User: A tryptophan sits among the strands at this site on mouse interleukin-1 alpha, an inflammatory cytokine. What suits a nanobody here?

Target: SAPYTYQSDLRYKLMKLVRQKFVMNDSLNQTIYQDVDKHYLSTTWLNDLQQEVKFDMYAYSSGGDDSKYPVTLKISDSQLFVSAQGEDQPVLLKELPETPKLITGSETDLIFFWKSINSKNYFTSAAYPELFIATKEQSRVHLARGLPSMTDFQIS

Starting nanobody: EVQLVESGGGLVQPGRSLTLSCAASGFTVRRNYMGWYRQAPGKQRELVAAILWEFPEYADSVKGRFTISRDNAKNSIYLQMNSLRPEDTALYYCAAEDYDDDVIYWGQGTQVTVSS

Here is the predicted structure of the unmutated complex.
Amino acid sequence: SAPYTYQSDLRYKLMKLVRQKFVMNDSLNQTIYQDVDKHYLSTTWLNDLQQEVKFDMYAYSSGGDDSKYPVTLKISDSQLFVSAQGEDQPVLLKELPETPKLITGSETDLIFFWKSINSKNYFTSAAYPELFIATKEQSRVHLARGLPSMTDFQIS
Amino acid sequence: EVQLVESGGGLVQPGRSLTLSCAASGFTVRRNYMGWYRQAPGKQRELVAAILWEFPEYADSVKGRFTISRDNAKNSIYLQMNSLRPEDTALYYCAAEDYDDDVIYWGQGTQVTVSS
């Protein structure tokens, strides 16, 4: 508890489920579904799939005055949480026994900073600063800085 | 040093409107779960409306009639109560949940009476 805190040293406390059973569609008109390898998420065209994944978003507090909105993303009706793995790496679905009440240290791969601008939604990684949850044409959901990957989502 | 100060209660006729205000000090409203509870005589205190970030929630009995809002510049939350009914008569409390300290703070309450 030094007066000097790095982002990876922050403690994130669970506050509340703030949005549930929503779909994420990218700016390429793709939706997200669970890959054949169930540890990953993939995208495909909206009119090609009726089994899109629905998500639950949990809000977390990081303590102090902060302009960021820390969240975890879980697949609805499951215990599978989206986990950041690194630049250009697919996100991993991690199975947890329950929604984590406290996230610290190495578990910050589960924390994303949600931002909504003009009805577009962005999720930056706490573990990998400046990287976003991102998509490409019919590929696995991954982390990227931006183009050629799309980083903005419509949530419904 | 956290204080929640409610205002705006009063006596109104059915079908009319009131706006309740809750000004916070020693506590930042932007990031925290805040809301309005009410207690009628002989009844348990019940949640009316709450807000976290941009996400409001409402008791079923007030959906469509009441609107919660937040003004970060004034460090305040509001409850707009429209189409008031006698059943809405209660002492209305502002509450704030501080997850960092695991504490719930309460205001002193403001009375709303809906009567002909």

Advisor: Mutants offer clues, though all structures and binding effects here are computed, not measured. Each is compared with the template, the best design so far. Replaced residues are the nanobody's and their partners the target's, numbered sequentially along each chain.

User: What do R31K and D100Q do?

Advisor: Arg31 in CDR1 rests against Asp66, and Asp100 in CDR3 hydrogen-bonds to Ser61. Computed binding goes up sharply, making this the template. Lys31 forms a salt bridge with Asp66 and bonds to the Asp66 and Lys68 backbones. Gln100 keeps Ser61 and adds hydrogen bonds to Arg11 and Lys13. Either replacement may anchor the target's loops better.

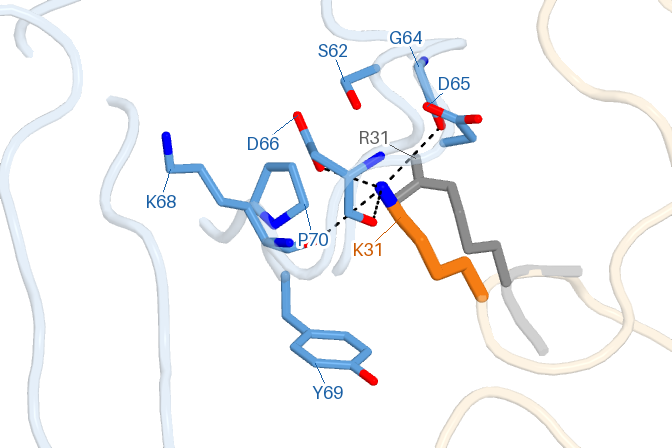
R31K near target Asp66 and Lys68, with the old side chain gray, the new orange and target residues blue. In every panel, a dashed line is a polar contact in that particular model; the text follows the consensus of the predictions, so the two can differ.

User: And W53I, F55W and Q100D?

Advisor: In CDR2, Trp53 nestles among Met15, Ala59, Tyr69, Pro70, Val71 and Trp114, while Phe55 meets Val18, Met57 and Trp114. Gln100 bonds to Arg11, Lys13 and Ser61. The mutant is predicted to bind far worse. It cannot be placed reliably, so contacts offer no explanation.

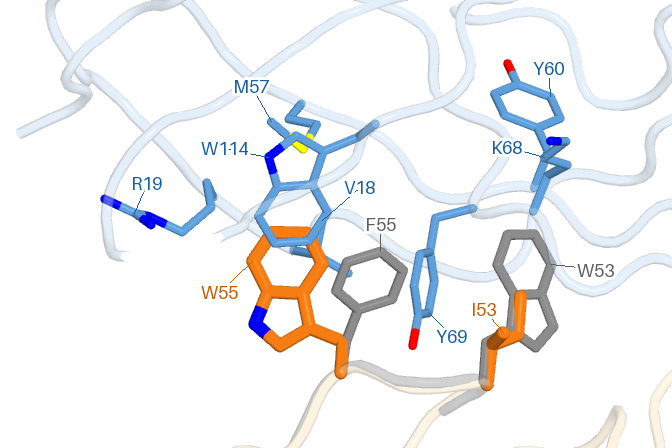
W53I and F55W near target Tyr69 and Trp114, with the old binder laid onto the new pose.

User: What about K31S with Q100Y?

Advisor: Lys31 pairs with Asp66, and Gln100 holds the region around Ser61. This mutant underperforms badly in silico. Its pose is uncertain, though losing those polar links may contribute.

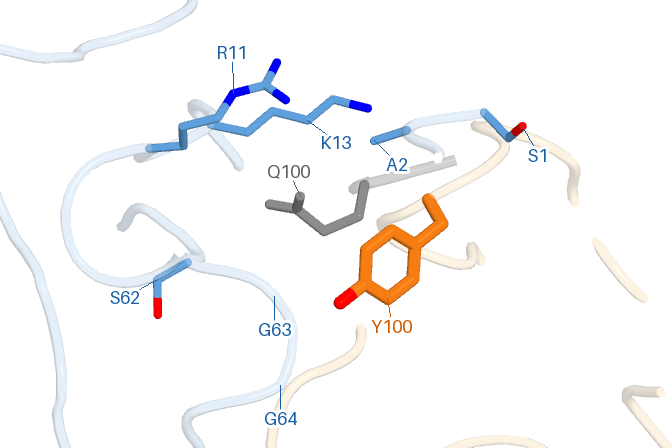
Q100Y near target Arg11, Lys13 and Ser62.

User: How do T28S and Y33L fare?

Advisor: Thr28 has no stable partner, while Tyr33 lies against Lys16. Computed binding goes down steeply. Ser28 only grazes Asp66, Leu33 scarcely reaches Met15 and Lys16, and the nanobody's Trp53 loses Met15, suggesting looser packing on the strands.

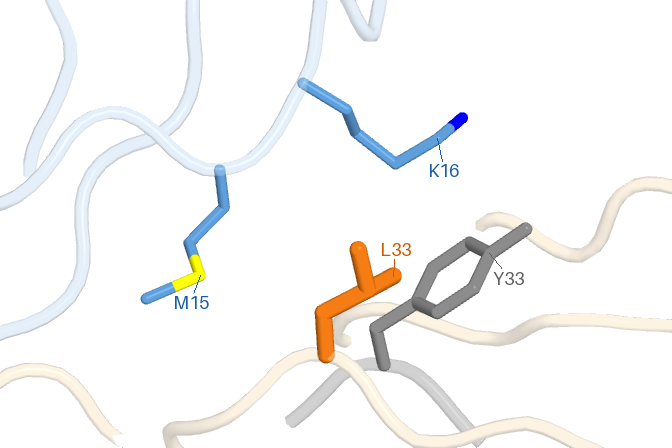
Y33L beside target Met15 and Lys16.

User: And L52Y alone?

Advisor: Leu52 sits against Met15, Lys16 and Val18. The mutant is expected to be a much weaker binder. No dependable pose emerges, but tyrosine may be too bulky for this spot.

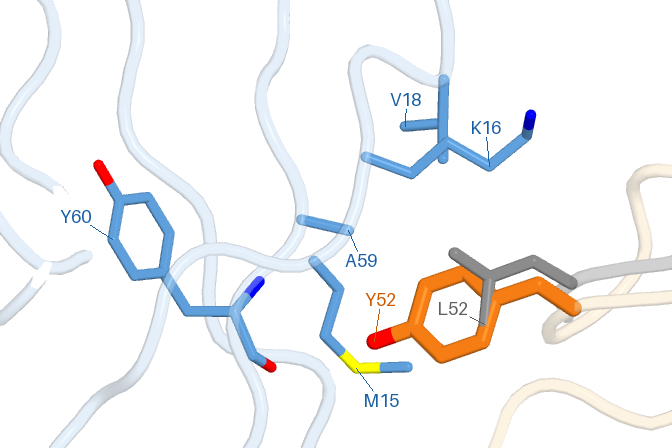
L52Y near target Met15, Lys16 and Val18.

User: What does D101R do?

Advisor: Asp101 makes no lasting target contact. The mutant is predicted to bind better and becomes the template. Arg101 has no steady partner either, so contacts don't explain the gain; a longer-range charge effect is possible.

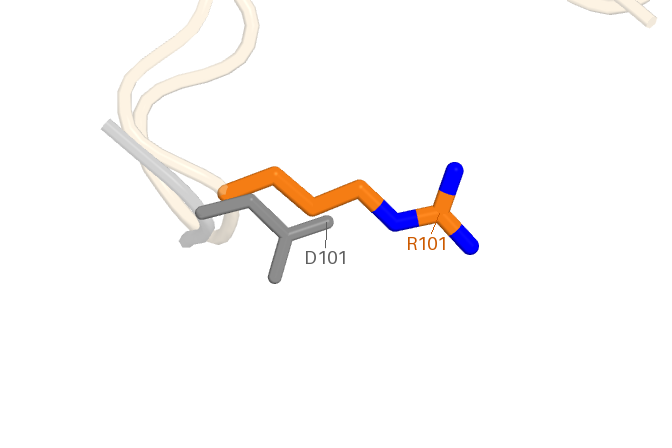
D101R, with no target residue close enough to draw.

User: How about R30F with L52Q?

Advisor: Arg30 hydrogen-bonds to Tyr69 and the Asp66 backbone, and Leu52 covers Met15, Lys16 and Val18. Computed binding goes down a long way, with no trustworthy pose. Polar glutamine may suit that greasy patch poorly, though R30F could share the blame.

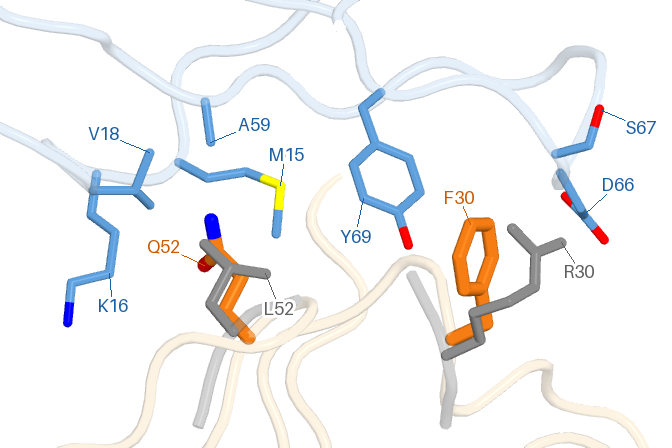
L52Q and R30F near target Met15, Val18, Asp66 and Tyr69.

User: And W53Y with Y99H?

Advisor: Trp53 fills the pocket beside Trp114, and Tyr99 touches Met15. The pair underperforms in silico. His99 keeps Met15, while Tyr53 bonds to the Tyr60 and Pro70 backbones but loses Val71. Hydrogen bonds may not repay the loss of nonpolar surface.

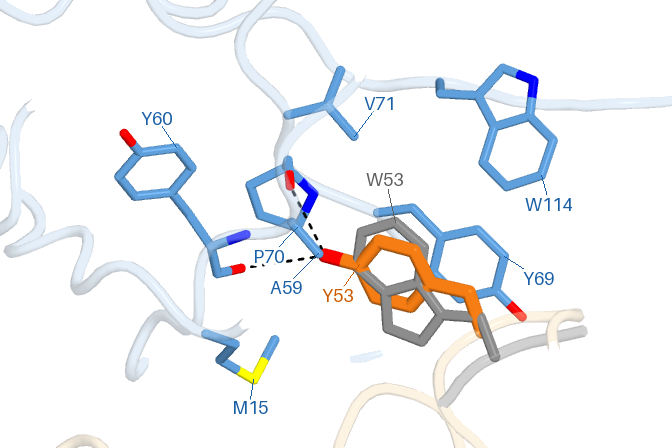
W53Y among target Tyr60, Pro70, Val71 and Trp114.

User: What happens with R30S, K31T and W53F?

Advisor: Arg30 and Lys31 both hold Asp66, and Trp53 occupies its pocket. A weaker binder is expected. Phe53 keeps the same partners, but Ser30 only brushes Ser67 and Tyr69, where Thr31 also settles. Releasing Asp66 or shrinking the ring could be responsible.

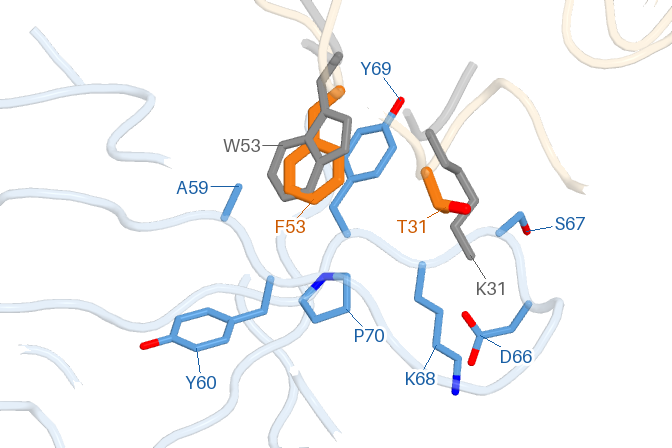
W53F and K31T near target Asp66, Ser67 and Tyr69.

User: And Y33L with R101D?

Advisor: Tyr33 leans on Lys16, while Arg101 has no regular partner. The mutant is predicted to bind much worse. Leu33 still touches Lys16 and the Asp101 backbone bonds to Lys13, but the nanobody's Leu52 loses Val18 and its Trp53 loses Met15. Looser packing probably adds to the cost of undoing D101R.

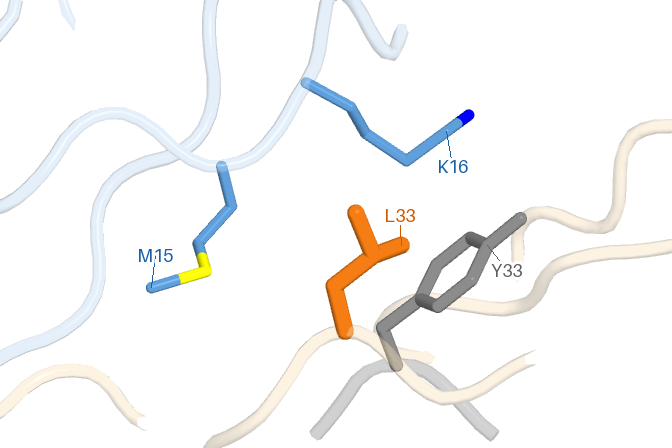
Y33L next to target Met15 and Lys16.

User: What about R30S and D102E?

Advisor: Arg30 contacts Asp66, Ser67 and Tyr69, and Asp102 forms a salt bridge with Lys13. Computed binding is essentially unchanged, so the template stays. Glu102 preserves the bridge while Ser30 lets go, suggesting that Arg30 is dispensable.

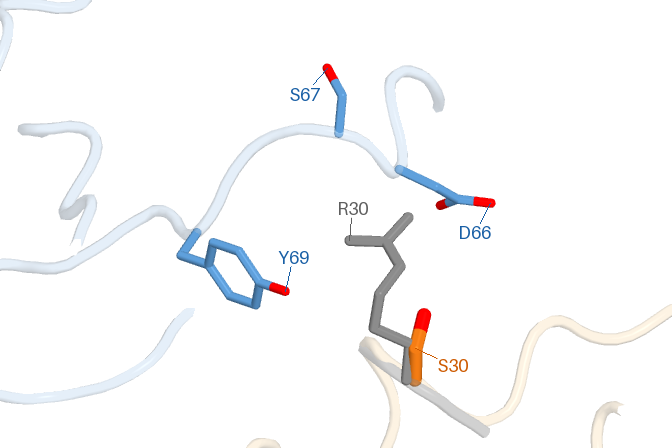
R30S near target Asp66, Ser67 and Tyr69.

User: How do R30K, W53Y and D102Q fare?

Advisor: Arg30 holds the Asp66 loop, Trp53 the pocket, and Asp102 the charge of Lys13. This mutant underperforms heavily in silico. Lys30 rests on Tyr69, Tyr53 again trades Val71 for backbone bonds, and neutral Gln102 leaves Lys13. The missing salt bridge may compound a poorer pocket fit.

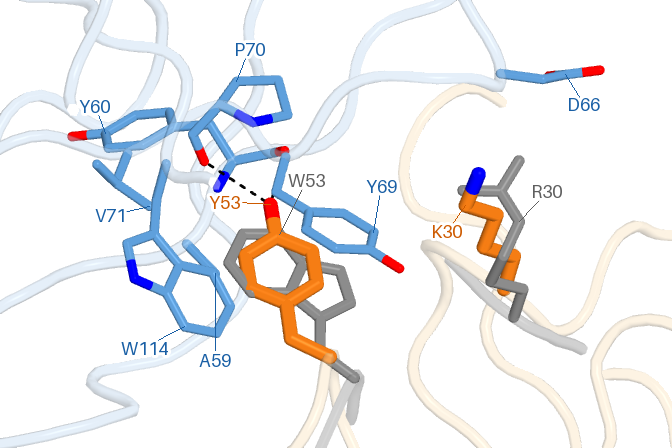
W53Y and R30K near target Tyr60, Tyr69 and Pro70.

User: And Y33L, W53F and Q100M?

Advisor: Tyr33 meets Lys16, Trp53 lines the pocket, and Gln100 bonds to Arg11, Lys13 and Ser61. Computed binding goes down. Leu33 disengages, Phe53 loses Pro70 and Val71, and Met100 packs without hydrogen bonds. Any of these losses could matter.

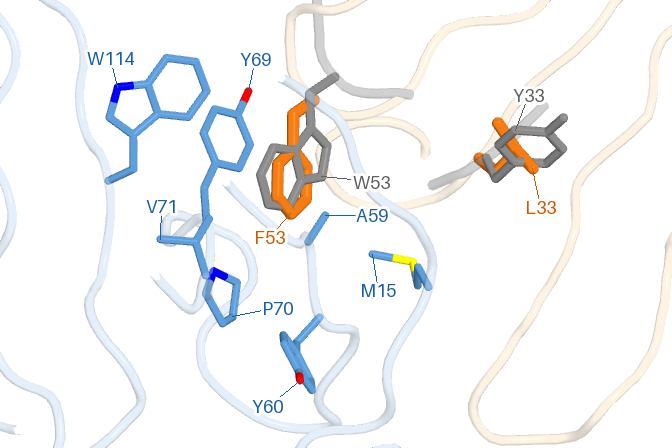
W53F and Y33L with target Met15, Pro70, Val71 and Trp114.

User: What do K31R, N32Y and Y33D do?

Advisor: Lys31 bridges to Asp66, Asn32 has no consistent partner, and Tyr33 touches Lys16. The mutant slightly outperforms the template in silico and takes its place. Arg31 keeps a bond to the Asp66 backbone without the bridge, and Tyr32 stays unengaged. Asp33 and the nanobody's Glu57 both gain salt bridges to Lys16, which may narrowly outweigh that loss.

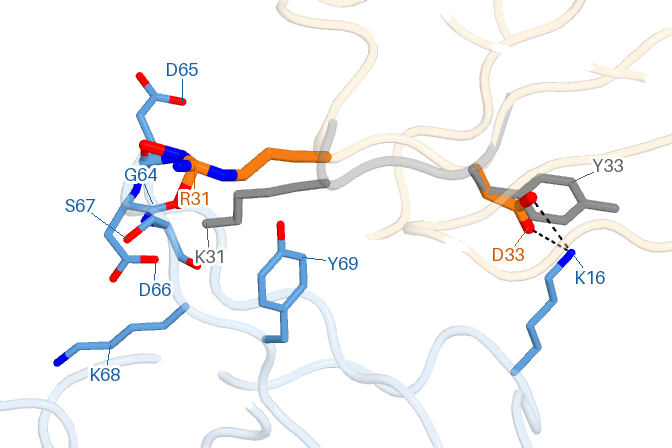
K31R and Y33D near target Asp66 and Lys16.

User: How about W53M with Q100Y?

Advisor: Trp53 spans the pocket from Met15 to Trp114, and Gln100 links Arg11, Lys13 and Ser61. A far weaker binder is expected. The pose shifts: Met53 meets Tyr69, Trp114 and Ser116, Tyr100 moves against Tyr60 and Pro70, and the nanobody's Leu52 leaves Met15 and Lys16. Both original side chains may help set the orientation.

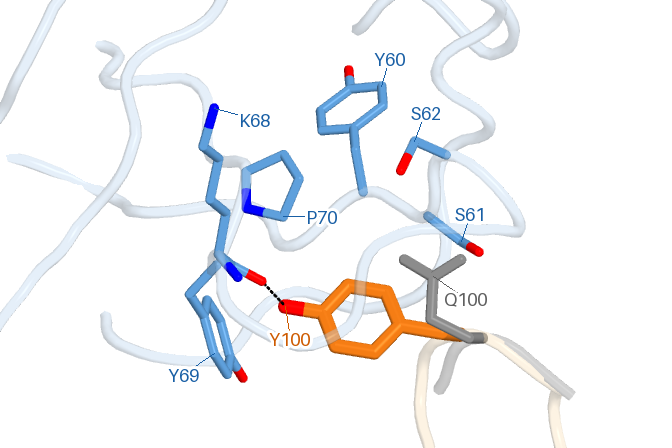
Q100Y near target Tyr60, Ser61 and Pro70, with the old binder laid onto the new pose.

User: And R31N, W53Y and Q100D?

Advisor: Arg31 holds Asp66, Trp53 the pocket, and Gln100 its polar network. The mutant is predicted to bind worse. Asn31 bonds to Asp65 and Asp66, and Tyr53 keeps most pocket partners. Asp100 bonds to Ser61 and Gly63 but misses Arg11 and Lys13, perhaps one cause of the decline.

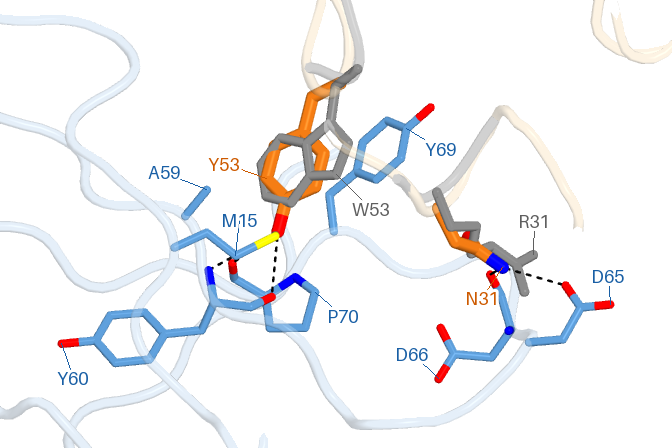
W53Y and R31N near target Tyr60, Asp65, Asp66 and Pro70.

User: What about T28S, D33L and W53F?

Advisor: Thr28 has no firm contact, Asp33 pairs with Lys16, and Trp53 fills the pocket. Computed binding goes down sharply. Ser28 gains Asp66, but Leu33 merely skims Met15, and Phe53 loses Met15 and Pro70. The lost charge pair and thinner packing probably both count.

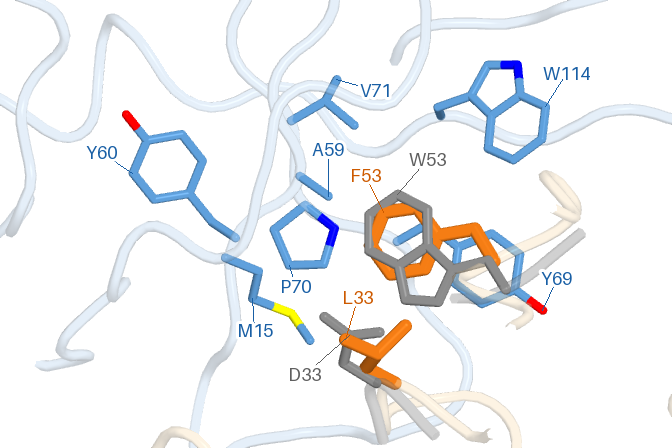
W53F and D33L with target Met15, Pro70 and Trp114.

User: Which design is best overall?

Advisor: The one carrying N32Y, Y33D, D100Q and D101R, with Arg31 restored, which is predicted to bind far better than the start. Its interface is modelled with confidence.

Its sequence: EVQLVESGGGLVQPGRSLTLSCAASGFTVRRYDMGWYRQAPGKQRELVAAILWEFPEYADSVKGRFTISRDNAKNSIYLQMNSLRPEDTALYYCAAEDYQRDVIYWGQGTQVTVSS

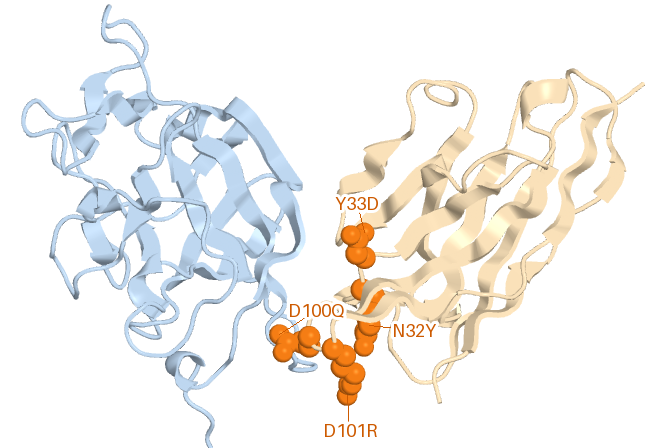
The final complex, with the target pale blue, the binder pale orange and side chains that differ from the start as orange spheres.

User: So what does this target want from a binder?

Advisor: The predictions favor a hydrophobic CDR2: Trp53 in the pocket beside the target's Trp114, Leu52 over Met15 and Val18, and Phe55 against Met57. Around that core, they favor Gln100 hydrogen-bonding to Arg11, Lys13 and Ser61, and lysine or arginine at 31 facing Asp66. Acids suit positions 33 and 57 opposite Lys16, and 102 opposite Lys13, although tyrosine also serves at 33. Arginine is preferred to aspartate at 101 despite having no steady contact.

They disfavor tyrosine at 52, and every mutant with leucine at 33, a smaller residue at 53 or a replacement for Gln100 falls behind. Those changes always come with others, however, so their individual costs remain uncertain.